A binder to this site on the L-threonylcarbamoyladenylate synthase of an unclassified Hydrogenobaculum has to reconcile several kinds of chemistry. The surface is mostly loop, with lysines and arginines near a glutamate-bearing stretch and hydrophobic side chains from loops and strands among them. A nanobody was mutated against it, each mutant being compared with the parent, the best design up to that point. All structures and outcomes came from prediction, and none was measured.

Target sequence: MAFDVKKINEEGVIDSAIYILNKNMPICSPTDTIYGVLAIDNEEAQELLYKIRRPSKKPFLRLLPDIDFLEMYGFKPNDKVFELSKLEGVSIIIKAQDKSLGFRIPQKGFIKELLDKLKKPLLAPSCNKEGEPPAKSIEEAISYFKDEIPLYIDGGFIESPPSTIVEIEQNTIKIVREGMSIDKVKELINKL

Starting nanobody: EVQLVESGGGLVQAGESLRLSCAASGSILQEYDVGWYRQPPGKQREGVAAINRDYLTDYAESVKGRFAISKANAKNTVYLQMNSLRPEDTAVYYCKVFKGGKDYWGQGTQVTVSS

Predicted structure:
């Protein structure tokens, strides 16, 4: 199977991405942090993504178009989750009893435009084979996946600080990794 | 050269708790997914808990709600907190890292739970 490479600013690139994603196939794309392998969060697309990206079937981070999509996963956002989710580069692990969900809501860039038009959550692991370092360029992404991914969106060389990760269980907030927006995260937590 | 060293095993009574540690060389645990596995007497090795680079965790059904996996930021260490231990939790416990297409295992630590 062949694959296409399109530049991030190419006309129609978002429509091309949505077409592939709605066929339950993955794409490689810039996110708000690094390159990701993106797929719609349904059973068919998830099984393919496990096969090519994470054979161990360990859980994926999700990118959500907005906070209302948490209800798909059986979680209702409280004010803390809502306010933290608006911060750039902040990932939230929301936990209840024996289930959890890791997600981020991109605030800007190509990925936000894609999500706004797609209106579906995306599975979004980093763009690499399991056990390997994340791709920083489309050339590295292609070397990992070749024609296993039908579309690669070229955003150039991408290197980013890690996201800040906040774990929320009921009303307890815990910073488990410091990264982007950490000062704003700490400020917000102190107000609550 | 991945080196993994488990510790914290021992003999305990049912209902008690233990905390296992897995120390790794370098910064390996920050960059790669880490899992705890166990091998009960006379049985095959089975997955127990895992934590990935995004701090997302996964647990075997038999330990959900009782065991918790975590990372220590500055210590290059992954922990397995085991609460409400049962005799069927008796096993040799191993940590594992998958790197570069290869599994790296520690030597294991024995956990024995008496009734």

Numbering is sequential along each chain and follows no antibody scheme.

## Asn52 and Tyr55

The double mutant Asn52→Ser/Tyr55→Phe, in CDR2, ranked better and became the parent. Asn52 had hydrogen-bonded to the backbone of target Pro59, whereas serine made no lasting contact. Tyr55 had rested against target Ile165, Val176 and Arg177, and phenylalanine kept Val176. Binder Asp54 gained a salt bridge to target Arg177, although binder Arg53 also approached that positive charge. The new bridge may have outweighed the losses, but neither mutation could be credited alone.

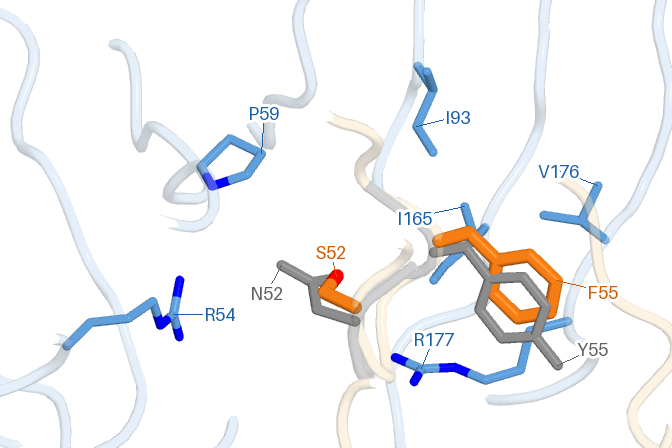
Asn52→Ser/Tyr55→Phe near target Pro59, Ile165, Val176 and Arg177, with old side chains gray, new ones orange and target residues blue. The close-ups each come from a single predicted structure, whose polar contacts are dashed; some don't hold up in repeat predictions, and the text doesn't count them.

## Ala50

Ala50→Gly was favored by the calculation and carried forward. The CDR2 alanine had pressed against target Lys58, which glycine only grazed. Removing the methyl group may have given the long lysine side chain more room.

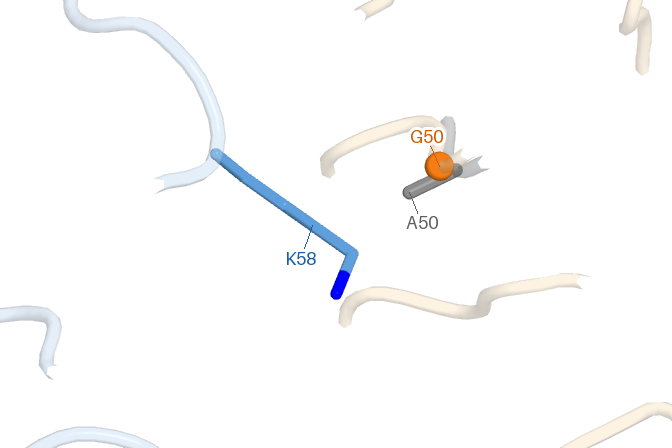
Ala50→Gly beside target Lys58.

## Phe55

Phe55→Met ranked lower. In the parent, the ring lay against target Val176 and Arg177; methionine kept Val176 but exchanged Arg177 for Ile165. A flat aromatic face probably suited the arginine better than a flexible chain did.

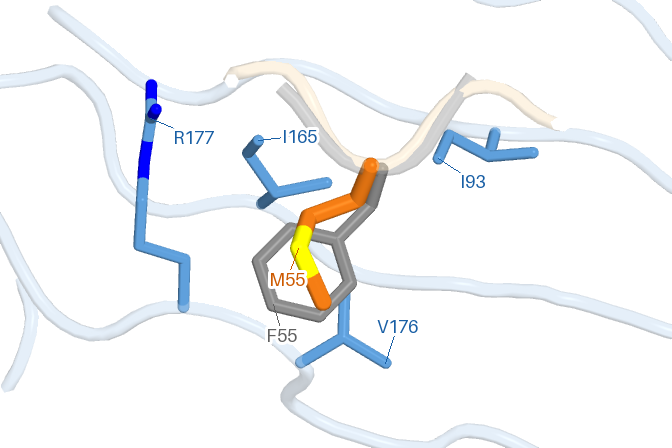
Phe55→Met with target Ile93, Ile165, Val176 and Arg177.

## Phe98

In CDR3, Phe98→Arg was disfavored. Phenylalanine had touched target Glu130 and Gly131, while arginine touched only Glu130 and formed no salt bridge with it. A new hydrogen bond from the backbone of binder Gly101 to target Glu132 did not compensate. Placing a positive charge near a glutamate was evidently not enough.

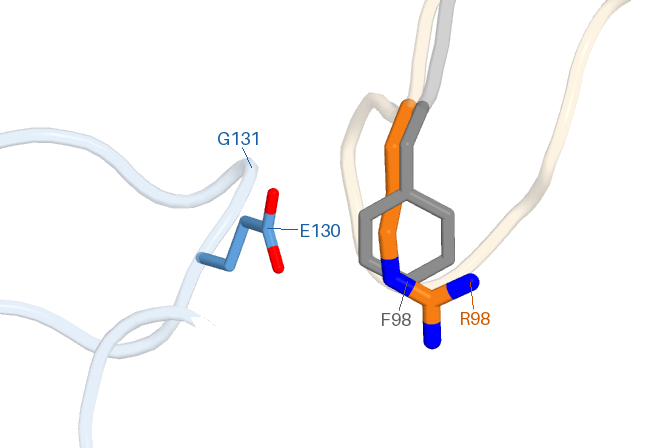
Phe98→Arg beside target Glu130 and Gly131.

## Tyr32

The CDR1 mutant Tyr32→Leu ranked higher and replaced the parent. Both side chains contacted target Gly131, but their surroundings differed. Binder Lys99 now lay against Gly131 and hydrogen-bonded to its backbone, while binder Phe98 shifted from Gly131 to target Pro55. Backbone hydrogen bonds from binder Gly100 to Gly131 and from binder Arg53 to target Arg177 disappeared. The smaller leucine may have let CDR3 settle differently against the target loop.

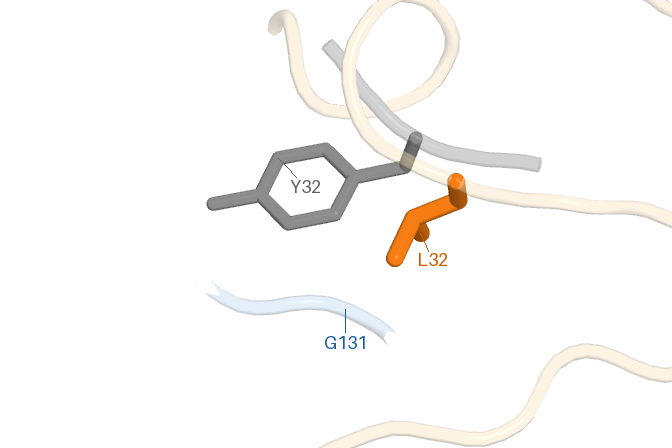
Tyr32→Leu next to target Gly131.

## Phe98 again

Phe98→Asn left the ranking essentially unchanged and was not adopted. Asparagine retained target Glu130 but gave up Pro55. Binder Gly100 gained a backbone-to-backbone hydrogen bond with Glu130, and binder Arg53 came near the like-charged target Arg177. These changes may have cancelled out, and the aromatic ring appeared dispensable.

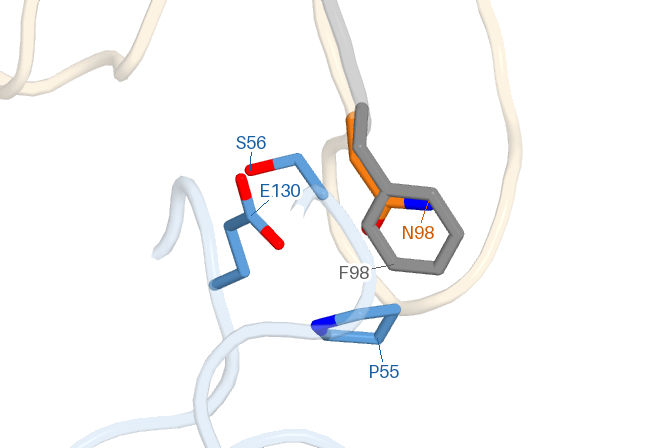
Phe98→Asn with target Pro55, Ser56 and Glu130.

## Leu56

The calculation disfavored Leu56→Met. This CDR2 leucine sat in a hydrophobic patch formed by target Pro59, Phe60, Leu61 and Ile93. Methionine kept all of these and also reached target Gly102, so lost contacts did not explain the result. The branched, less flexible leucine may simply have fitted better.

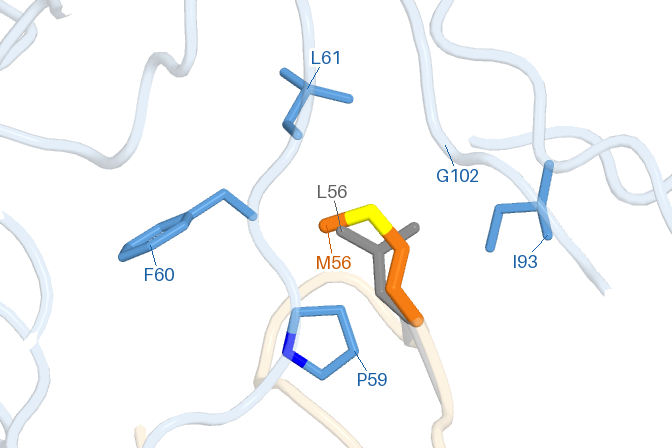
Leu56→Met among target Pro59, Phe60, Leu61, Ile93 and Gly102.

## Asp33 and Leu56

Asp33→Arg/Leu56→Met ranked far worse, and the nanobody could no longer be placed reliably on the target. In the parent, CDR1 Asp33 had touched target Arg54 and Lys58 and formed a salt bridge with Arg54, despite the nearby target Glu130. Since Leu56→Met alone had done less harm, the further decline pointed to the arginine, which would remove the bridge and put a positive charge beside basic residues.

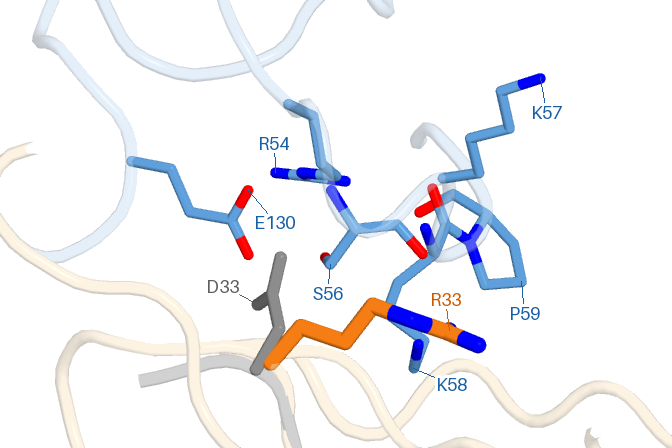
Asp33→Arg, laid onto the parent's pose, near target Arg54, Lys58 and Glu130.

## Gly35 and Asp58

Gly35→Leu/Asp58→Glu also fell far lower in the ranking. In CDR1, leucine pressed against target Lys58, which glycine had scarcely reached. In CDR2, Asp58 had rested on target Pro59, while glutamate only brushed target Lys57, Lys58 and Pro59. Binder Leu56 lost target Leu61, and binder Phe98 lost target Pro55. Crowding at the lysine may have displaced the nanobody, though the two mutations were not separated.

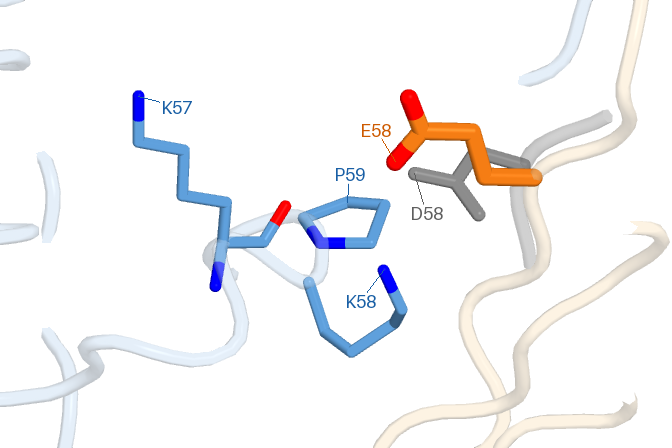
Asp58→Glu near target Lys57, Lys58 and Pro59.

## Asp33 and Gly50

The pair Asp33→Glu/Gly50→Trp was strongly disfavored. Glutamate preserved the salt bridge to target Arg54 but not the aspartate's close fit against Arg54 and Lys58. Tryptophan, unlike glycine, lay firmly against target Lys58 and Pro59. CDR2 gained other contacts, including one from Phe55 to target Ile165, but binder Leu32 lost target Gly131, binder Lys99 lost its hydrogen bond there, and binder Phe98 left target Pro55. A bulky ring shifting the nanobody would agree with the earlier benefit of glycine, although the glutamate may have contributed.

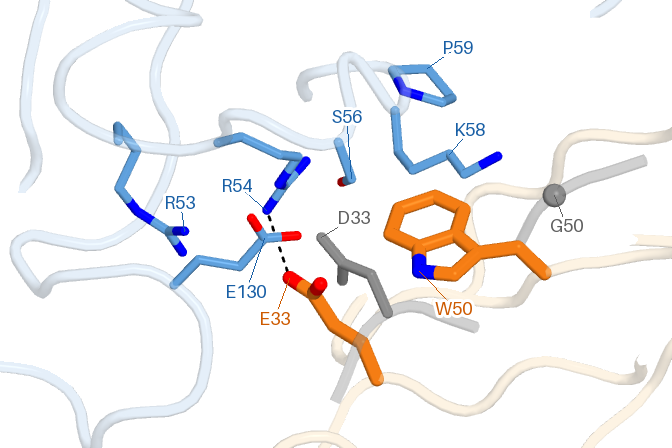
Asp33→Glu/Gly50→Trp with target Arg54, Lys58, Pro59 and Glu130.

## Gly35

Gly35→Gln ranked worse. Where glycine had hardly met target Lys58, glutamine touched it and formed a hydrogen bond. However, binder Phe98 lost target Pro55, and binder Lys99 lost its hold on target Gly131. As with leucine at this position, filling the space beside the lysine seemed to cost contacts elsewhere.

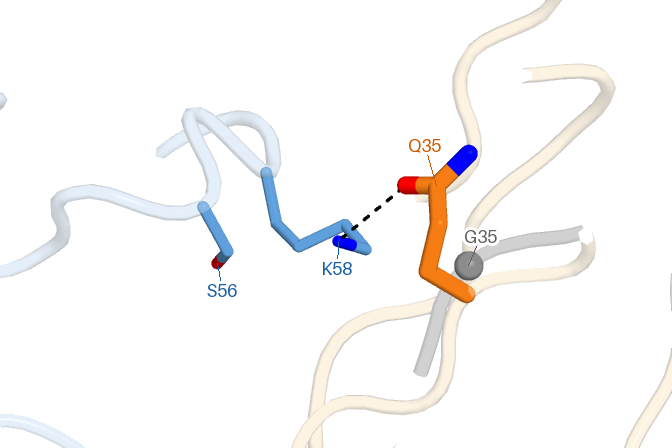
Gly35→Gln beside target Ser56 and Lys58.

## Ser52

With Ser52→Leu the design ranked far lower, and the prediction gave no dependable arrangement of the complex. Serine had only skimmed target Arg54, Lys58 and Pro59. That space had accommodated the polar asparagine, but was probably too tight or too polar for leucine.

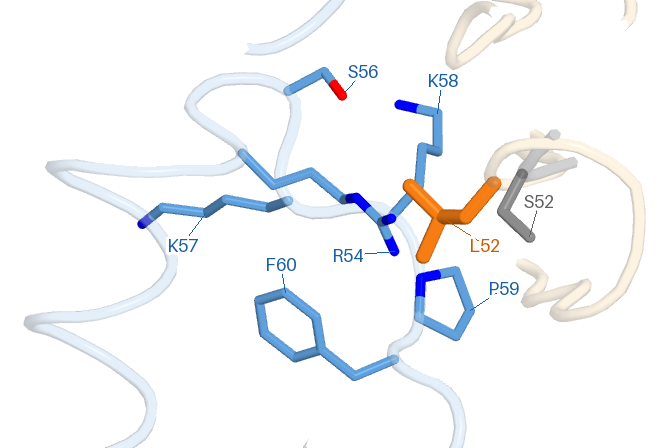
Ser52→Leu, laid onto the parent's pose, near target Arg54, Lys58 and Pro59.

## Glu31 and Phe98

Glu31→Leu/Phe98→Val ranked better and became the new parent. In CDR1, Glu31 had made only glancing contact with target Gly131, whereas leucine settled against target Pro133. Valine kept the contact with target Glu130 and relinquished Pro55. Nonpolar contact with the proline, and removal of a negative charge near an acidic loop, were plausible benefits, but neither mutation was tested alone.

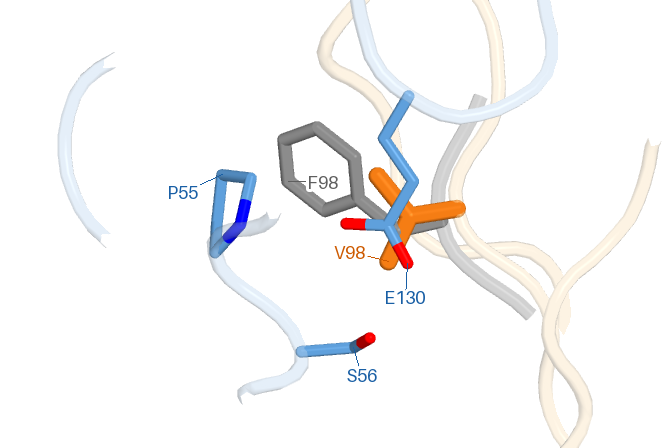
Phe98→Val with target Pro55, Ser56 and Glu130.

## Asp54

The calculation strongly disfavored Asp54→Ile. This CDR2 mutation traded the salt bridge to target Arg177 for hydrophobic contact with target Leu61 and Ile165. Binder Leu31 also lost target Pro133, binder Asp33 fitted less closely against target Arg54, and binder Lys99 lost its hydrogen bond to target Gly131. The charge pair therefore seemed to help position the whole interface.

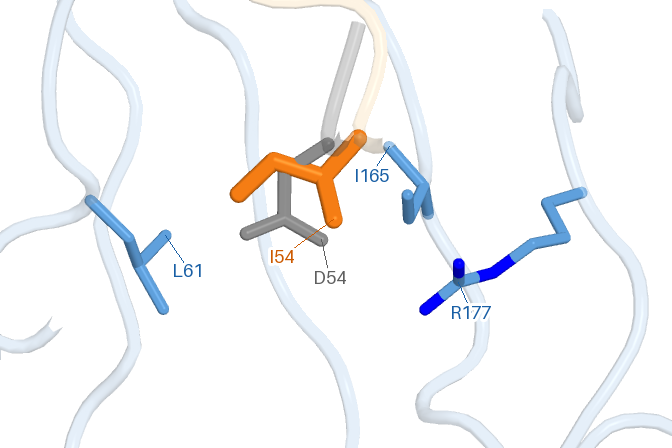
Asp54→Ile among target Leu61, Ile165 and Arg177.

## Leu32

Leu32→Ile ranked lower. Both isomers touched target Gly131, but with isoleucine the neighboring binder Leu31 no longer reached target Pro133. Branching closer to the backbone may have altered the shape of CDR1.

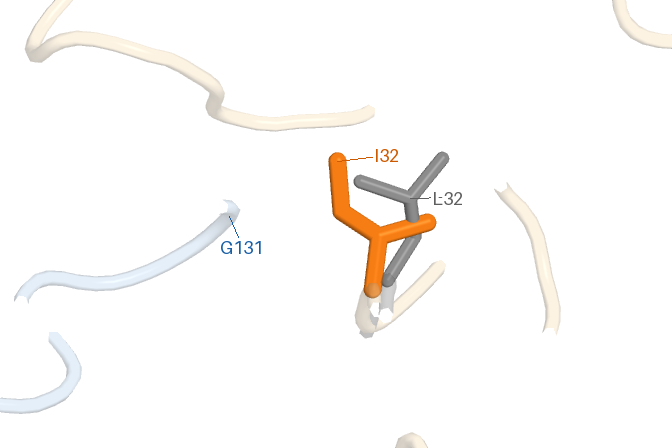
Leu32→Ile next to target Gly131.

## Arg53 and Gly100

The mutant Arg53→Lys/Gly100→Arg ranked worse than the parent. In CDR2, lysine reproduced the arginine's hydrogen bond to target Ser126 and its proximity to the target's own Arg53. In CDR3, the new arginine kept glycine's backbone hydrogen bond to target Glu132 and added side-chain contact and a salt bridge. The contacts did not account for the decline, and neither mutation could be singled out.

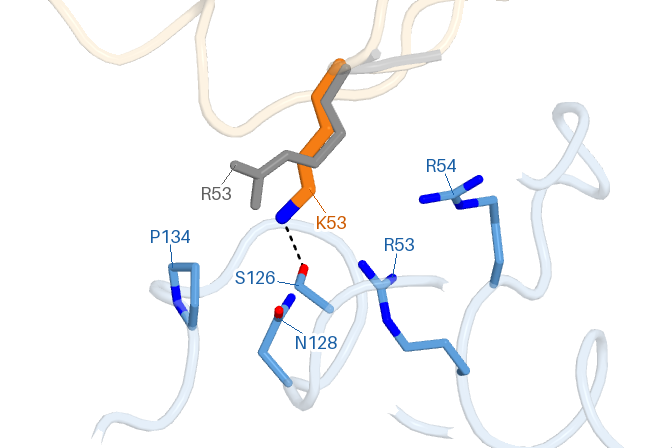
Arg53→Lys with target Arg53, Arg54, Ser126, Asn128 and Pro134.

## Lys99

Lys99→Tyr was disfavored. The CDR3 lysine had lain along target Gly131, hydrogen-bonded to its backbone and formed a salt bridge with target Glu132; tyrosine merely grazed Gly131. Binder Gly100 lost its bond to Glu132, binder Leu31 lost target Pro133, and binder Arg53 moved away from target Arg53. The lysine's reach and charge probably secured this edge of the interface.

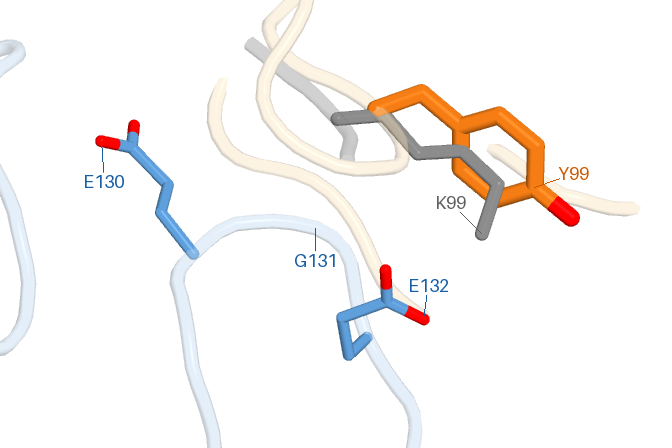
Lys99→Tyr beside target Glu130, Gly131 and Glu132.

## The resulting design

The best design carried Glu31→Leu/Tyr32→Leu/Ala50→Gly/Asn52→Ser/Tyr55→Phe/Phe98→Val. It ranked far higher than the starting nanobody, and its interface was predicted with confidence.

Final nanobody: EVQLVESGGGLVQAGESLRLSCAASGSILQLLDVGWYRQPPGKQREGVAGISRDFLTDYAESVKGRFAISKANAKNTVYLQMNSLRPEDTAVYYCKVVKGGKDYWGQGTQVTVSS

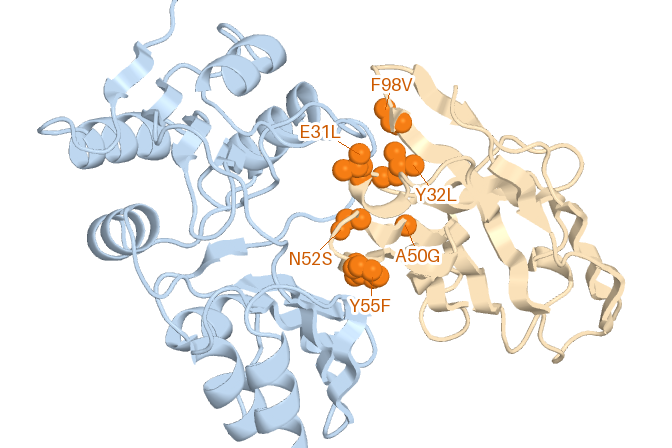
The final complex, with the target pale blue, the binder pale orange and side chains that differ from the start as orange spheres.

## What the target wants

The predictions favored charges matched to specific partners: binder Asp33 with target Arg54, binder Asp54 with target Arg177, and binder Lys99 with target Glu132. They also favored hydrophobic side chains of particular shape: binder Leu56 in the target patch from Pro59 to Leu61 and Ile93, binder Phe55 against target Val176 and Arg177, and binder Leu32 at target Gly131. Binder Leu31, beside target Pro133, and Val98, beside target Glu130, were supported only as a pair.

Around target Lys58, which hydrogen-bonded to the binder's framework Tyr37, the calculation preferred open space, with glycine at binder positions 35 and 50 and a small polar residue at 52. It argued against bulk at those positions, arginine at 33 or 98, methionine at 55 or 56, isoleucine at 32, and replacing a paired charge with an uncharged side chain. Added local contacts often accompanied a lower rank, particularly when contacts elsewhere in the interface were lost.